# A nanobody against Synergistales phosphomannomutase

The site on this phosphomannomutase from Synergistales poses a problem of mixed chemistry. Acidic and basic side chains crowd a helical surface and its neighboring loops, with aromatic and aliphatic groups scattered among them. A binder has to cover the nonpolar patches without stranding the charges beside them.

Target sequence, possibly one domain of the enzyme: MLSDIPVYYSTAETRVPCSEETKFEVIEKIKESALKDFDAITVDGVRILYPRGWGLVRASNTQPVLVARAEGKTQKDLEEYAADLKYRMMKAGVEDFDWEY

Starting nanobody: QVQLQESGGGLVQAGGSLRLSCAASGSIDVFYMMGWYRQAPGKQREFVAISFIRGTDYAGSVKGRFTISRDNAKNTVYLQMNSLEPEDTAVYYCNVLDSRKSYWGQGTQVTVSA

The two are predicted to dock like this:
């Protein structure tokens, strides 16, 4: 048994409508927002590095959607980080959505 | 189930002020974010201001003129709007995010005359 594997709480991968015309501009806005407050990995979309977890959003190459996911070390961490990522997405122009679990 | 009641909209001359309120009631968990969006006729809804647990954020177009605040004891968020411009004319919607879902108010009309 691999007892050193950490246990995290996460959303499911959530697909959020976003038009082909705007999806990369939206990602750029989220990158800018995230980098003001956090470190982030920006190779494919943006992965926001939270203190005890992360949030990821990227544009689909084939469909008019963004693909998003969040993770936290505790349930409360997950809830906070999922809320933060959703707020940055909506500020950037994404329509409201519910996380999948 | 959360219910939101917005108030404070109306007609005001350019340069004037209004204060919007949004009171949340019902089965209330933890509110991570409470804020405001607006939608002018023929335009997409746009972000205005948000109050999260440890801070606030504002759209660039309202920074310095609008101030968001919240009263956690009353589960109410406020938007003080000063130096109003005709371009601020819109329906203003309260948006609240708890641990699982977001909720929207019915909207309150703000009209700023030249």
């Amino acid at each position: 048994m691999l007892s050193d594997i950490p246990v995290y709480y996460s959303t499911a991968e959530t697909r959020v409508p976003c038009s082909e015309e705007t999806k990369f501009e939206v990602i750029e806005k989220i990158k800018e927002s995230a980098l003001k407050d956090f470190d982030a990995i920006t190779v494919d979309g943006v992965r926001i590095l939270y203190p005890r977890g992360w949030g990821l959003v990227r544009a689909s190459n084939t469909q008019p959607v963004l693909v998003a996911r969040a993770e936290g070390k505790t349930q409360k961490d997950l809830e906070e980080y999922a809320a933060d990522l959703k707020y940055r997405m909506m500020k950037a122009g994404v329509e409201d959505f519910d996380w999948e679990y | 189930q959360v219910q939101l009641q917005e108030s404070g909209g109306g007609l005001v001359q350019a340069g004037g002020s209004l204060r919007l309120s949004c009171a949340a009631s019902g089965s209330i968990d933890v509110f991570y974010m409470m804020g405001w969006y607006r939608q002018a006729p023929g335009k997409q809804r746009e972000f205005v201001a948000i109050s999260f647990i440890r801070g606030t954020d504002y759209a660039g177009s309202v920074k310095g003129r609008f101030t968001i605040s919240r009263d956690n004891a009353k589960n109410t968020v406020y938007l003080q709007m000063n130096s109003l411009e005709p371009e601020d004319t819109a329906v203003y919607y309260c948006n609240v995010l708890d641990s699982r879902k977001s909720y929207w108010g019915q909207g309150t009309q703000v009209t700023v005359s030249a």

Numbering runs sequentially along each chain, not by an antibody scheme. All structures and binding changes here come from a computer model that judges predicted interfaces, and none is measured. Each variant makes one swap in the running best and is compared with it, beginning with the starting nanobody.

## CDR3 and CDR2 around the target's lysines

The binder's Ser102, in CDR3, hydrogen bonds to target Lys86 and Asp96. With p.Ser102Asn, the design ranks far lower. The model cannot place this variant reliably, so its contacts are unknown. An amide can both donate and accept hydrogen bonds, but it probably needs more room than the serine hydroxyl does.

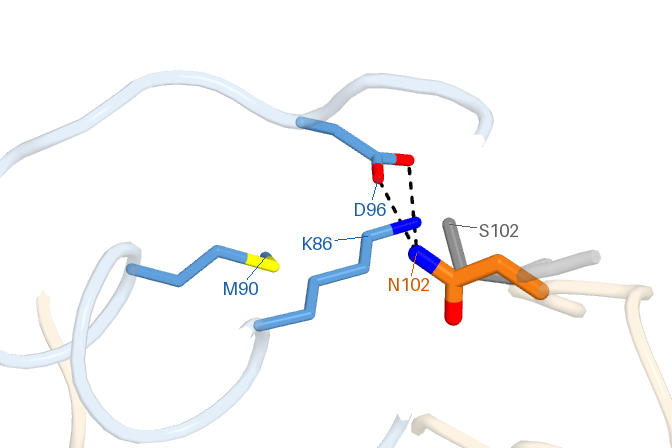
The p.Ser102Asn swap near target Lys86, Met90 and Asp96, with the old side chain gray, the new one orange and target residues blue. Here and below, any dashes link polar atoms that lie close in one sampled model; the text goes by what most predictions agree on, which may be fewer bonds.

In CDR2, p.Ile50Leu alters a binder residue that rests against target Tyr87. This variant is predicted to bind more weakly. Leucine still touches the tyrosine, but binder Asp57 loses its own packing against that ring. Moving the side chain's branch point may be enough to disturb the fit of a neighbor.

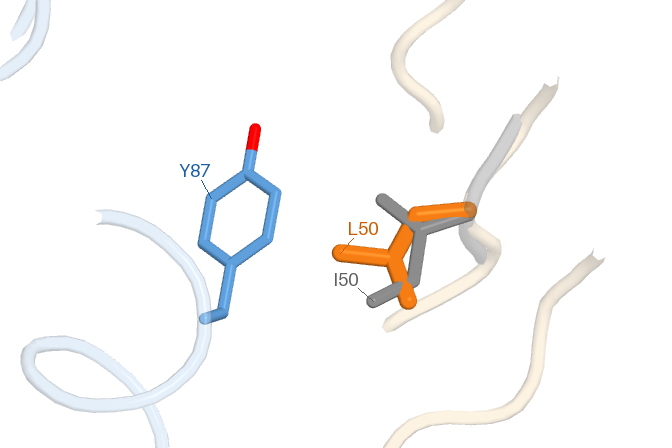
The p.Ile50Leu swap beside target Tyr87.

The swap p.Ser102Asp puts a carboxylate in place of the binder hydroxyl linking target Lys86 and Asp96. It is expected to hurt badly, and no trustworthy pose emerges. Aspartate could pair with the lysine, but it would also bring extra bulk and a negative charge up to the target's Asp96.

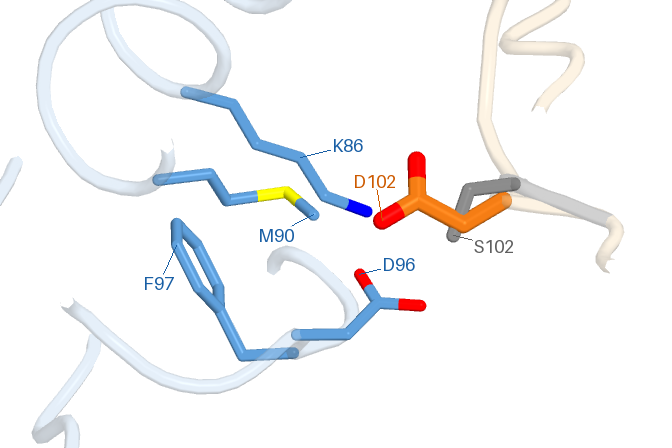
The p.Ser102Asp variant laid onto the earlier design's pose, with target Lys86, Met90, Asp96 and Phe97.

Binder Asp57, in CDR2, hydrogen bonds to target Tyr87, lies against it, and forms a salt bridge with target Lys91. Changing it by p.Asp57Ile ranks far lower and leaves the binding geometry uncertain. A hydrocarbon side chain can supply neither the hydrogen bond nor the charge, which probably accounts for the drop.

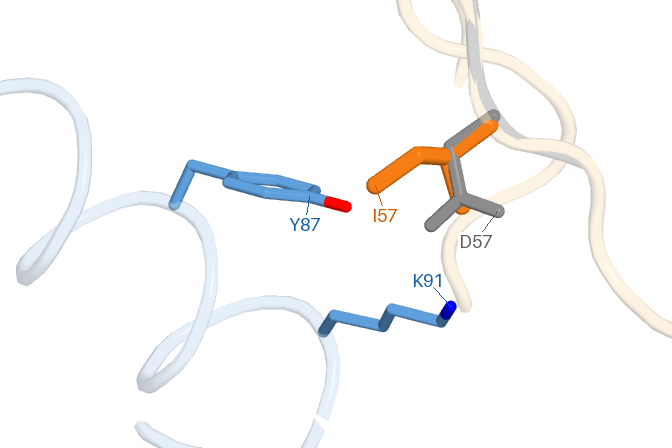
The p.Asp57Ile variant laid onto the earlier design's pose, with target Tyr87 and Lys91.

Back in CDR3, p.Leu97Lys replaces a binder leucine that leans on target Lys86. Much weaker binding is predicted, with no dependable placement of the nanobody. Leucine can cover the hydrocarbon stem of a lysine, whereas a second lysine probably fits less well and sets like charges side by side.

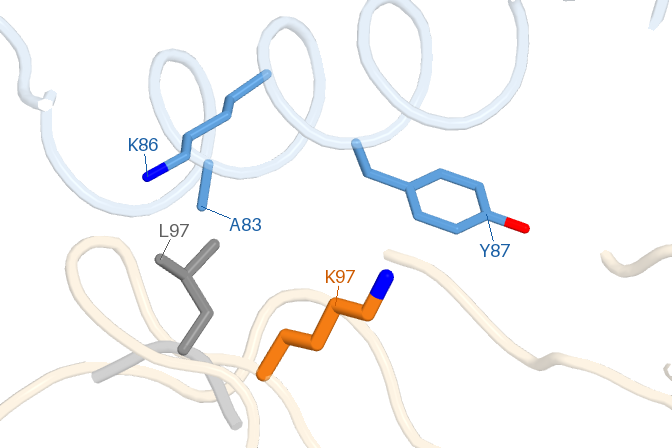
The p.Leu97Lys swap near target Ala83, Lys86 and Tyr87.

## The surface around target Tyr87

The CDR1 swap p.Met33Ala trims a binder side chain that touches target Ala83, Asp84 and Tyr87. The ranking stays about level, and methionine is kept. Alanine makes no lasting contact with the target, which suggests that the flexible methionine contributes little despite its place in the interface.

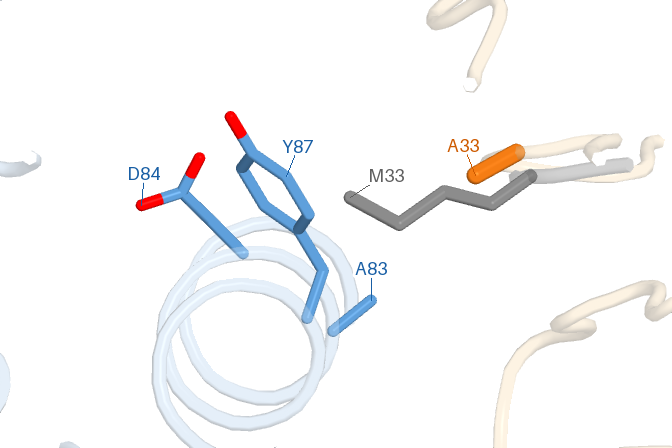
The p.Met33Ala swap opposite target Ala83, Asp84 and Tyr87.

With p.Ile50Arg, the binder isoleucine against target Tyr87 becomes long and positively charged. This variant ranks far lower, and the model settles on no convincing pose. Arginine can stack on aromatic rings, but together with the leucine result this points to a space that suits the compact shape of isoleucine.

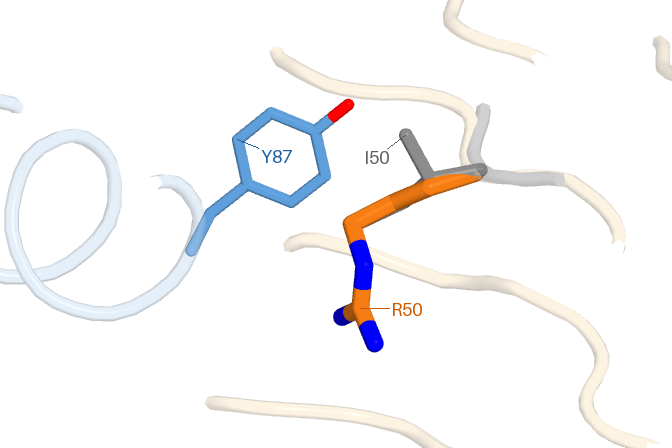
The p.Ile50Arg swap beside target Tyr87.

The swap p.Asp57Asn keeps the size of the binder residue that engages target Tyr87 and Lys91 while removing its charge. It is predicted to bind much more weakly. Asparagine retains the hydrogen bond to Tyr87 but loses the packing against it and the salt bridge to Lys91. Since isoleucine also ranks far lower, the negative charge seems central to this position.

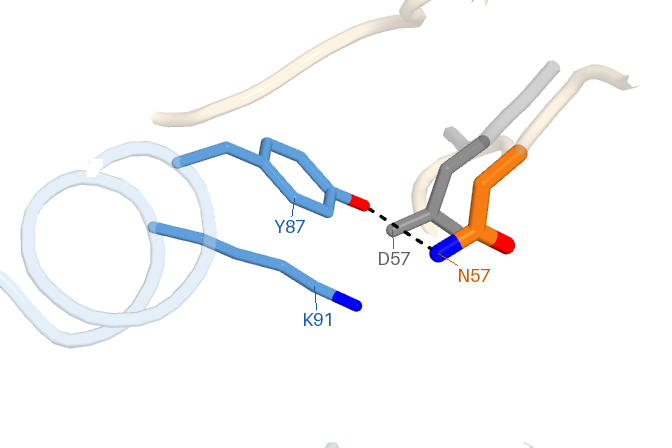
The p.Asp57Asn swap with target Tyr87 and Lys91.

Next, p.Leu97Trp enlarges the binder residue resting on target Lys86. The change is expected to hurt a great deal. Tryptophan reaches target Ala83 and Tyr87 as well as Lys86, but binder Tyr32 loses its hydrogen bond to target Glu79 and its packing against Glu79 and Glu80. The bulky ring may shift the nanobody, gaining contact locally at a cost to CDR1.

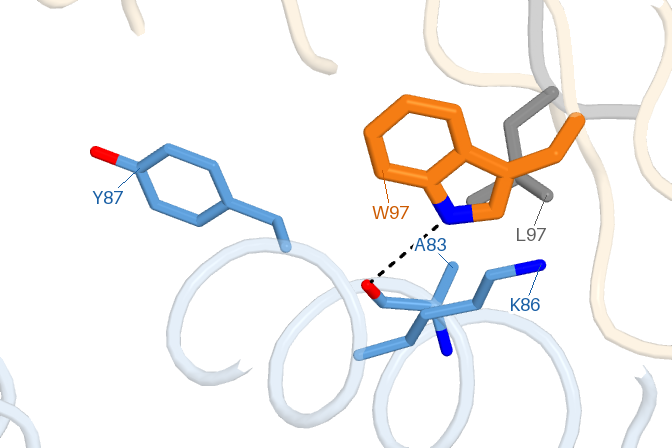
The p.Leu97Trp swap among target Ala83, Lys86 and Tyr87.

## The rim of the interface

Binder Ile53, in CDR2, has no persistent contact with the target. The p.Ile53Thr variant ranks higher and becomes the running best. Threonine makes no regular contact either, so the contacts do not explain the gain. A smaller, more polar residue may simply suit this part of the loop.

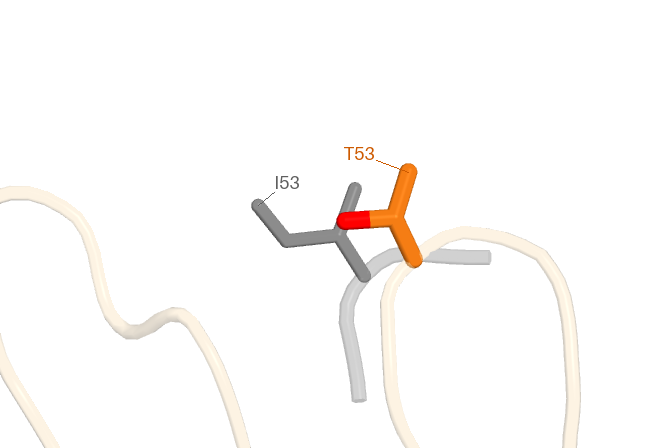
The p.Ile53Thr swap, with no target residue close enough to be drawn.

In CDR3, p.Arg100Leu replaces a binder arginine that only grazes target Asp98, Trp99 and Tyr101. Tighter binding is predicted, and the swap is carried forward alongside Thr53. Leucine settles against target Leu78, Glu79, Trp99 and Tyr101. Binder Leu97 also gains contact with target Ala83 and Met90, while binder Ser99 eases away from target Glu79. A branched hydrocarbon probably fills this largely nonpolar patch better than a charged group that favors water.

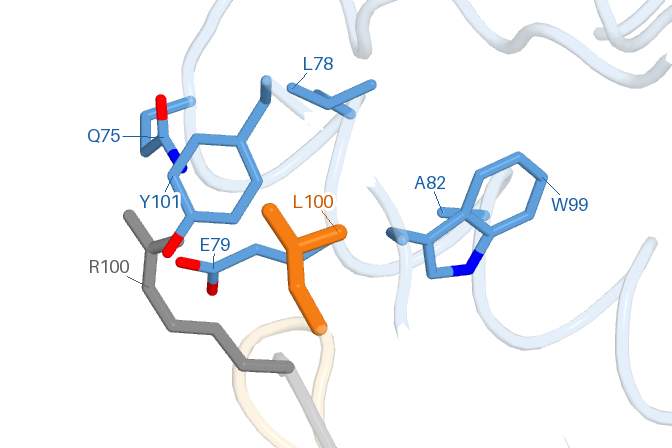
The p.Arg100Leu swap with target Leu78, Glu79, Trp99 and Tyr101 among the residues drawn.

The swap p.Leu100His sets an imidazole where the binder's leucine meets target Leu78, Glu79, Trp99 and Tyr101. It ranks far lower, so leucine stays. Histidine keeps only the Tyr101 contact, and binder Leu97 lets go of target Ala83 and Met90. Binder Ser99 returns to target Glu79 and gains a backbone hydrogen bond with target Tyr101, evidently too little to compensate. As with arginine, a polar group seems poorly matched to this patch.

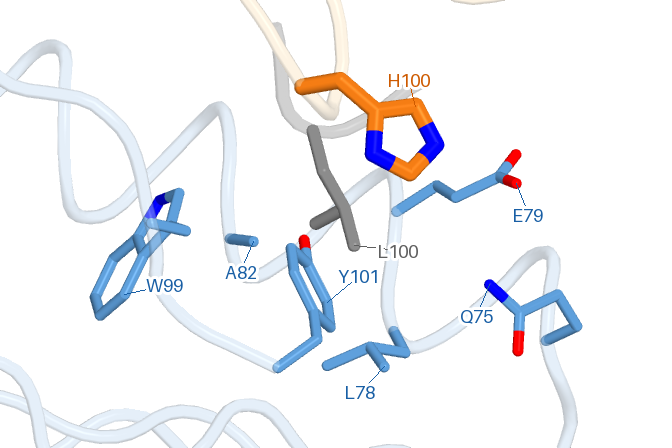
The p.Leu100His swap with target Leu78, Glu79, Trp99 and Tyr101 among the residues drawn.

Binder Asp29, in CDR1, makes no sustained contact with the target, and p.Asp29Ser removes its charge. Predicted binding is essentially unchanged, and the swap is not kept. Serine also stays clear of the target, so this position appears to matter little to the interface.

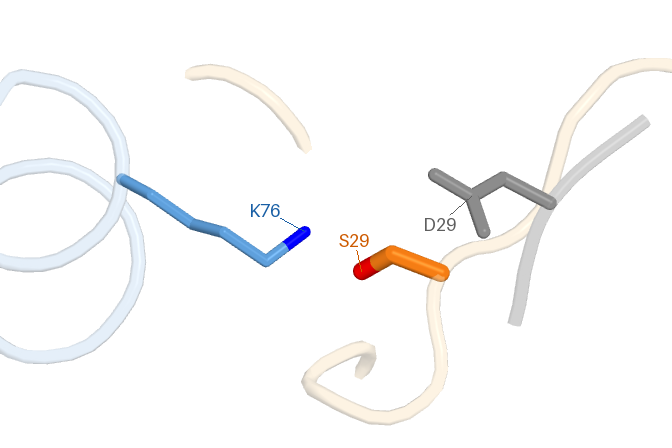
The p.Asp29Ser swap near target Lys76, with the old binder laid onto the new pose.

## CDR3 along the helix and adjoining loop

With p.Ser102Lys, a long cationic chain replaces the binder serine bonded to target Lys86 and Asp96. The variant is expected to bind far more weakly and cannot be positioned with confidence. Lysine might complement the aspartate, but it probably crowds the site and repels the target's own lysine.

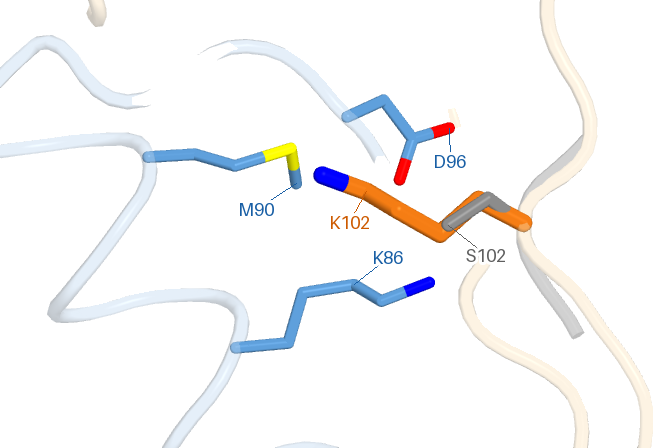
The p.Ser102Lys variant laid onto the earlier design's pose, with target Lys86, Met90 and Asp96.

The swap p.Ser102Asp recurs, now in a binder carrying Thr53 and Leu100, where the serine still bridges target Lys86 and Asp96. Once more it ranks far lower and yields no reliable pose. The gains elsewhere do not appear to make room for a carboxylate here.

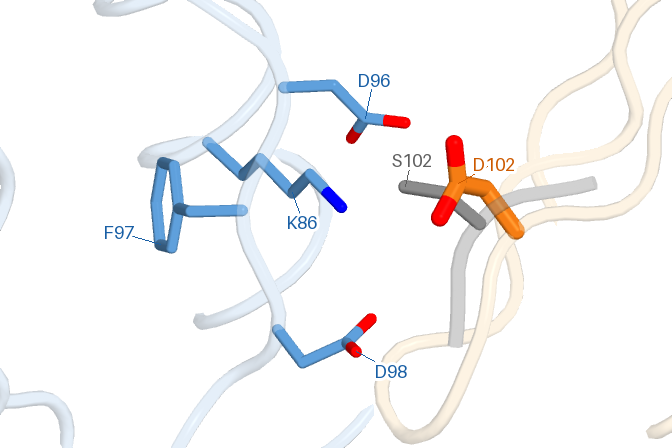
The p.Ser102Asp swap near target Lys86, Asp96, Phe97 and Asp98.

In p.Ser102Thr, the binder residue between target Lys86 and Asp96 keeps its hydroxyl and gains a methyl group. This is expected to hurt, though less than the other swaps at this position. Threonine holds the hydrogen bond to Lys86 but merely touches Asp96, and binder Leu97 loses contact with target Met90. The series suggests a tight space where a small hydroxyl can satisfy both partners and even a methyl upsets the geometry.

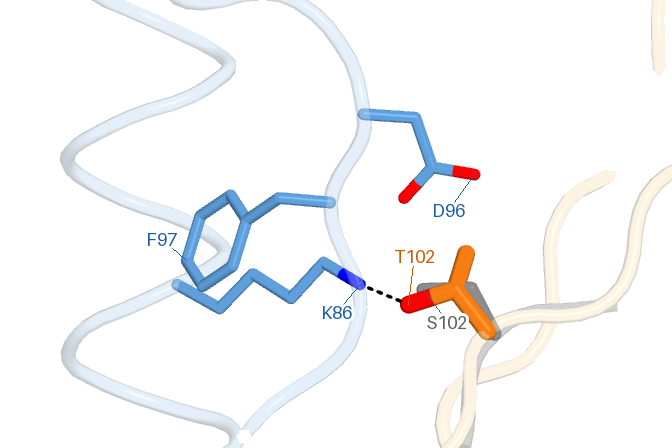
The p.Ser102Thr swap near target Lys86, Asp96 and Phe97.

Binder Ser99 only brushes target Glu79 in the running best. After p.Ser99Lys the design ranks about the same, and serine is retained. Lysine lies against the glutamate without forming a salt bridge, and binder Gln44 in the framework picks up a hydrogen bond to the backbone of target Gly93. These contacts may be too exposed to water to add much.

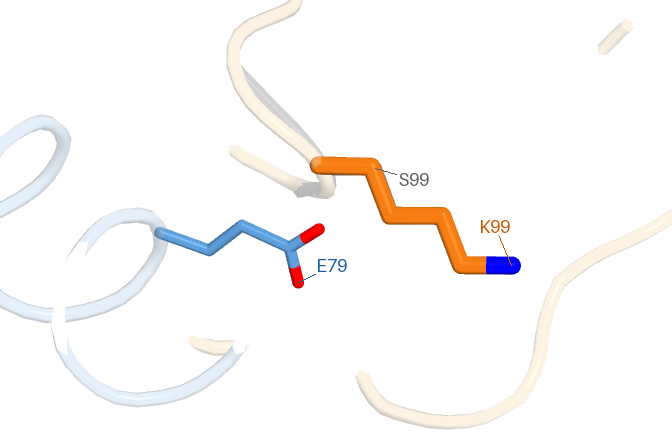
The p.Ser99Lys swap beside target Glu79.

## CDR1 against the helix

The swap p.Met33Phe puts an aromatic ring where the binder's methionine touches target Ala83, Asp84 and Tyr87. The variant is predicted to bind more tightly and becomes the running best. Phenylalanine lies against target Glu80, Ala83 and Asp84, while binder Tyr32 gives up its contact with Glu80. CDR2 gains too: binder Phe52 meets target Tyr87, Thr53 reaches target Glu80, and Arg54 hydrogen bonds to the backbone of target Asp37. Given that alanine makes little difference, a rigid ring may offer something methionine does not, covering the helix near the small Ala83 and helping seat the neighboring loop.

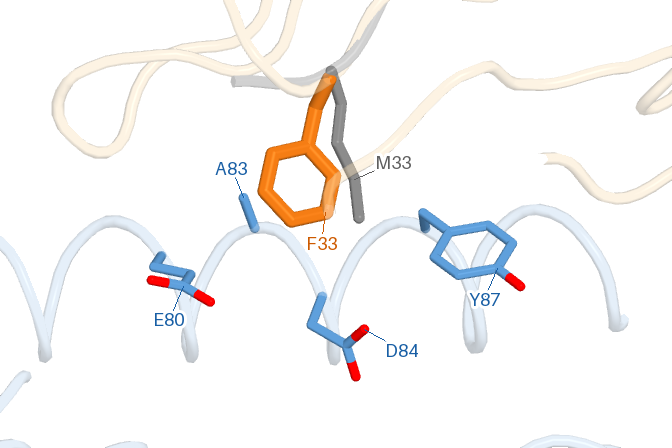
The p.Met33Phe swap opposite target Glu80, Ala83, Asp84 and Tyr87.

## The assembled interface

The best design overall carries p.Ile53Thr, p.Arg100Leu and p.Met33Phe. It ranks far higher than the start, and its interface is predicted with confidence.

Final nanobody: QVQLQESGGGLVQAGGSLRLSCAASGSIDVFYFMGWYRQAPGKQREFVAISFTRGTDYAGSVKGRFTISRDNAKNTVYLQMNSLEPEDTAVYYCNVLDSLKSYWGQGTQVTVSA

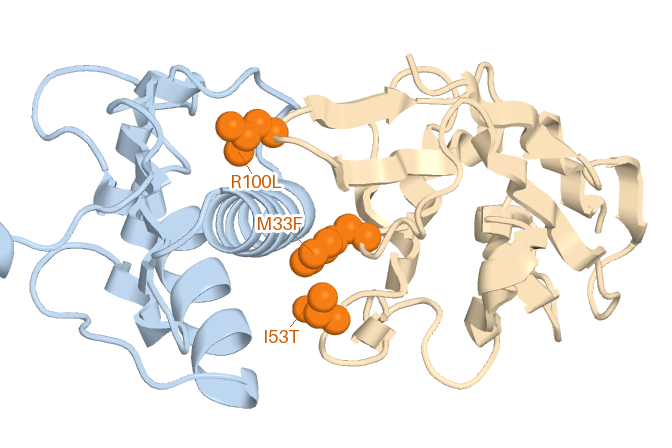
The final complex, with the target pale blue, the binder pale orange and the side chains that differ from the start as orange spheres.

## What this target wants

The predictions favor keeping the polar anchors exactly as they are. Binder position 57 wants aspartate, which serves both target Tyr87 and Lys91. Position 102 wants serine between target Lys86 and Asp96, with the binder's framework Trp104 also bonding to Asp96.

Around these anchors, the model prefers nonpolar side chains of the right shape. Binder Ile50, Phe47 and Phe52 gather around target Tyr87, and Leu97 spans target Ala83, Lys86, Tyr87 and Met90, with binder Tyr37 also touching Met90. Position 100 favors leucine against target Leu78, Trp99 and Tyr101, and position 33 favors phenylalanine over target Ala83. Threonine is preferred to isoleucine at binder position 53, for reasons that remain unclear, while the swaps at 29 and 99 make little difference.

The changes to avoid, by these predictions, are a neutral residue at binder position 57, anything larger than serine at 102, leucine or arginine at 50, lysine or tryptophan at 97, and arginine or histidine at 100. Although the target surface is rich in charges, none of the swaps that add a charge to the binder is expected to help.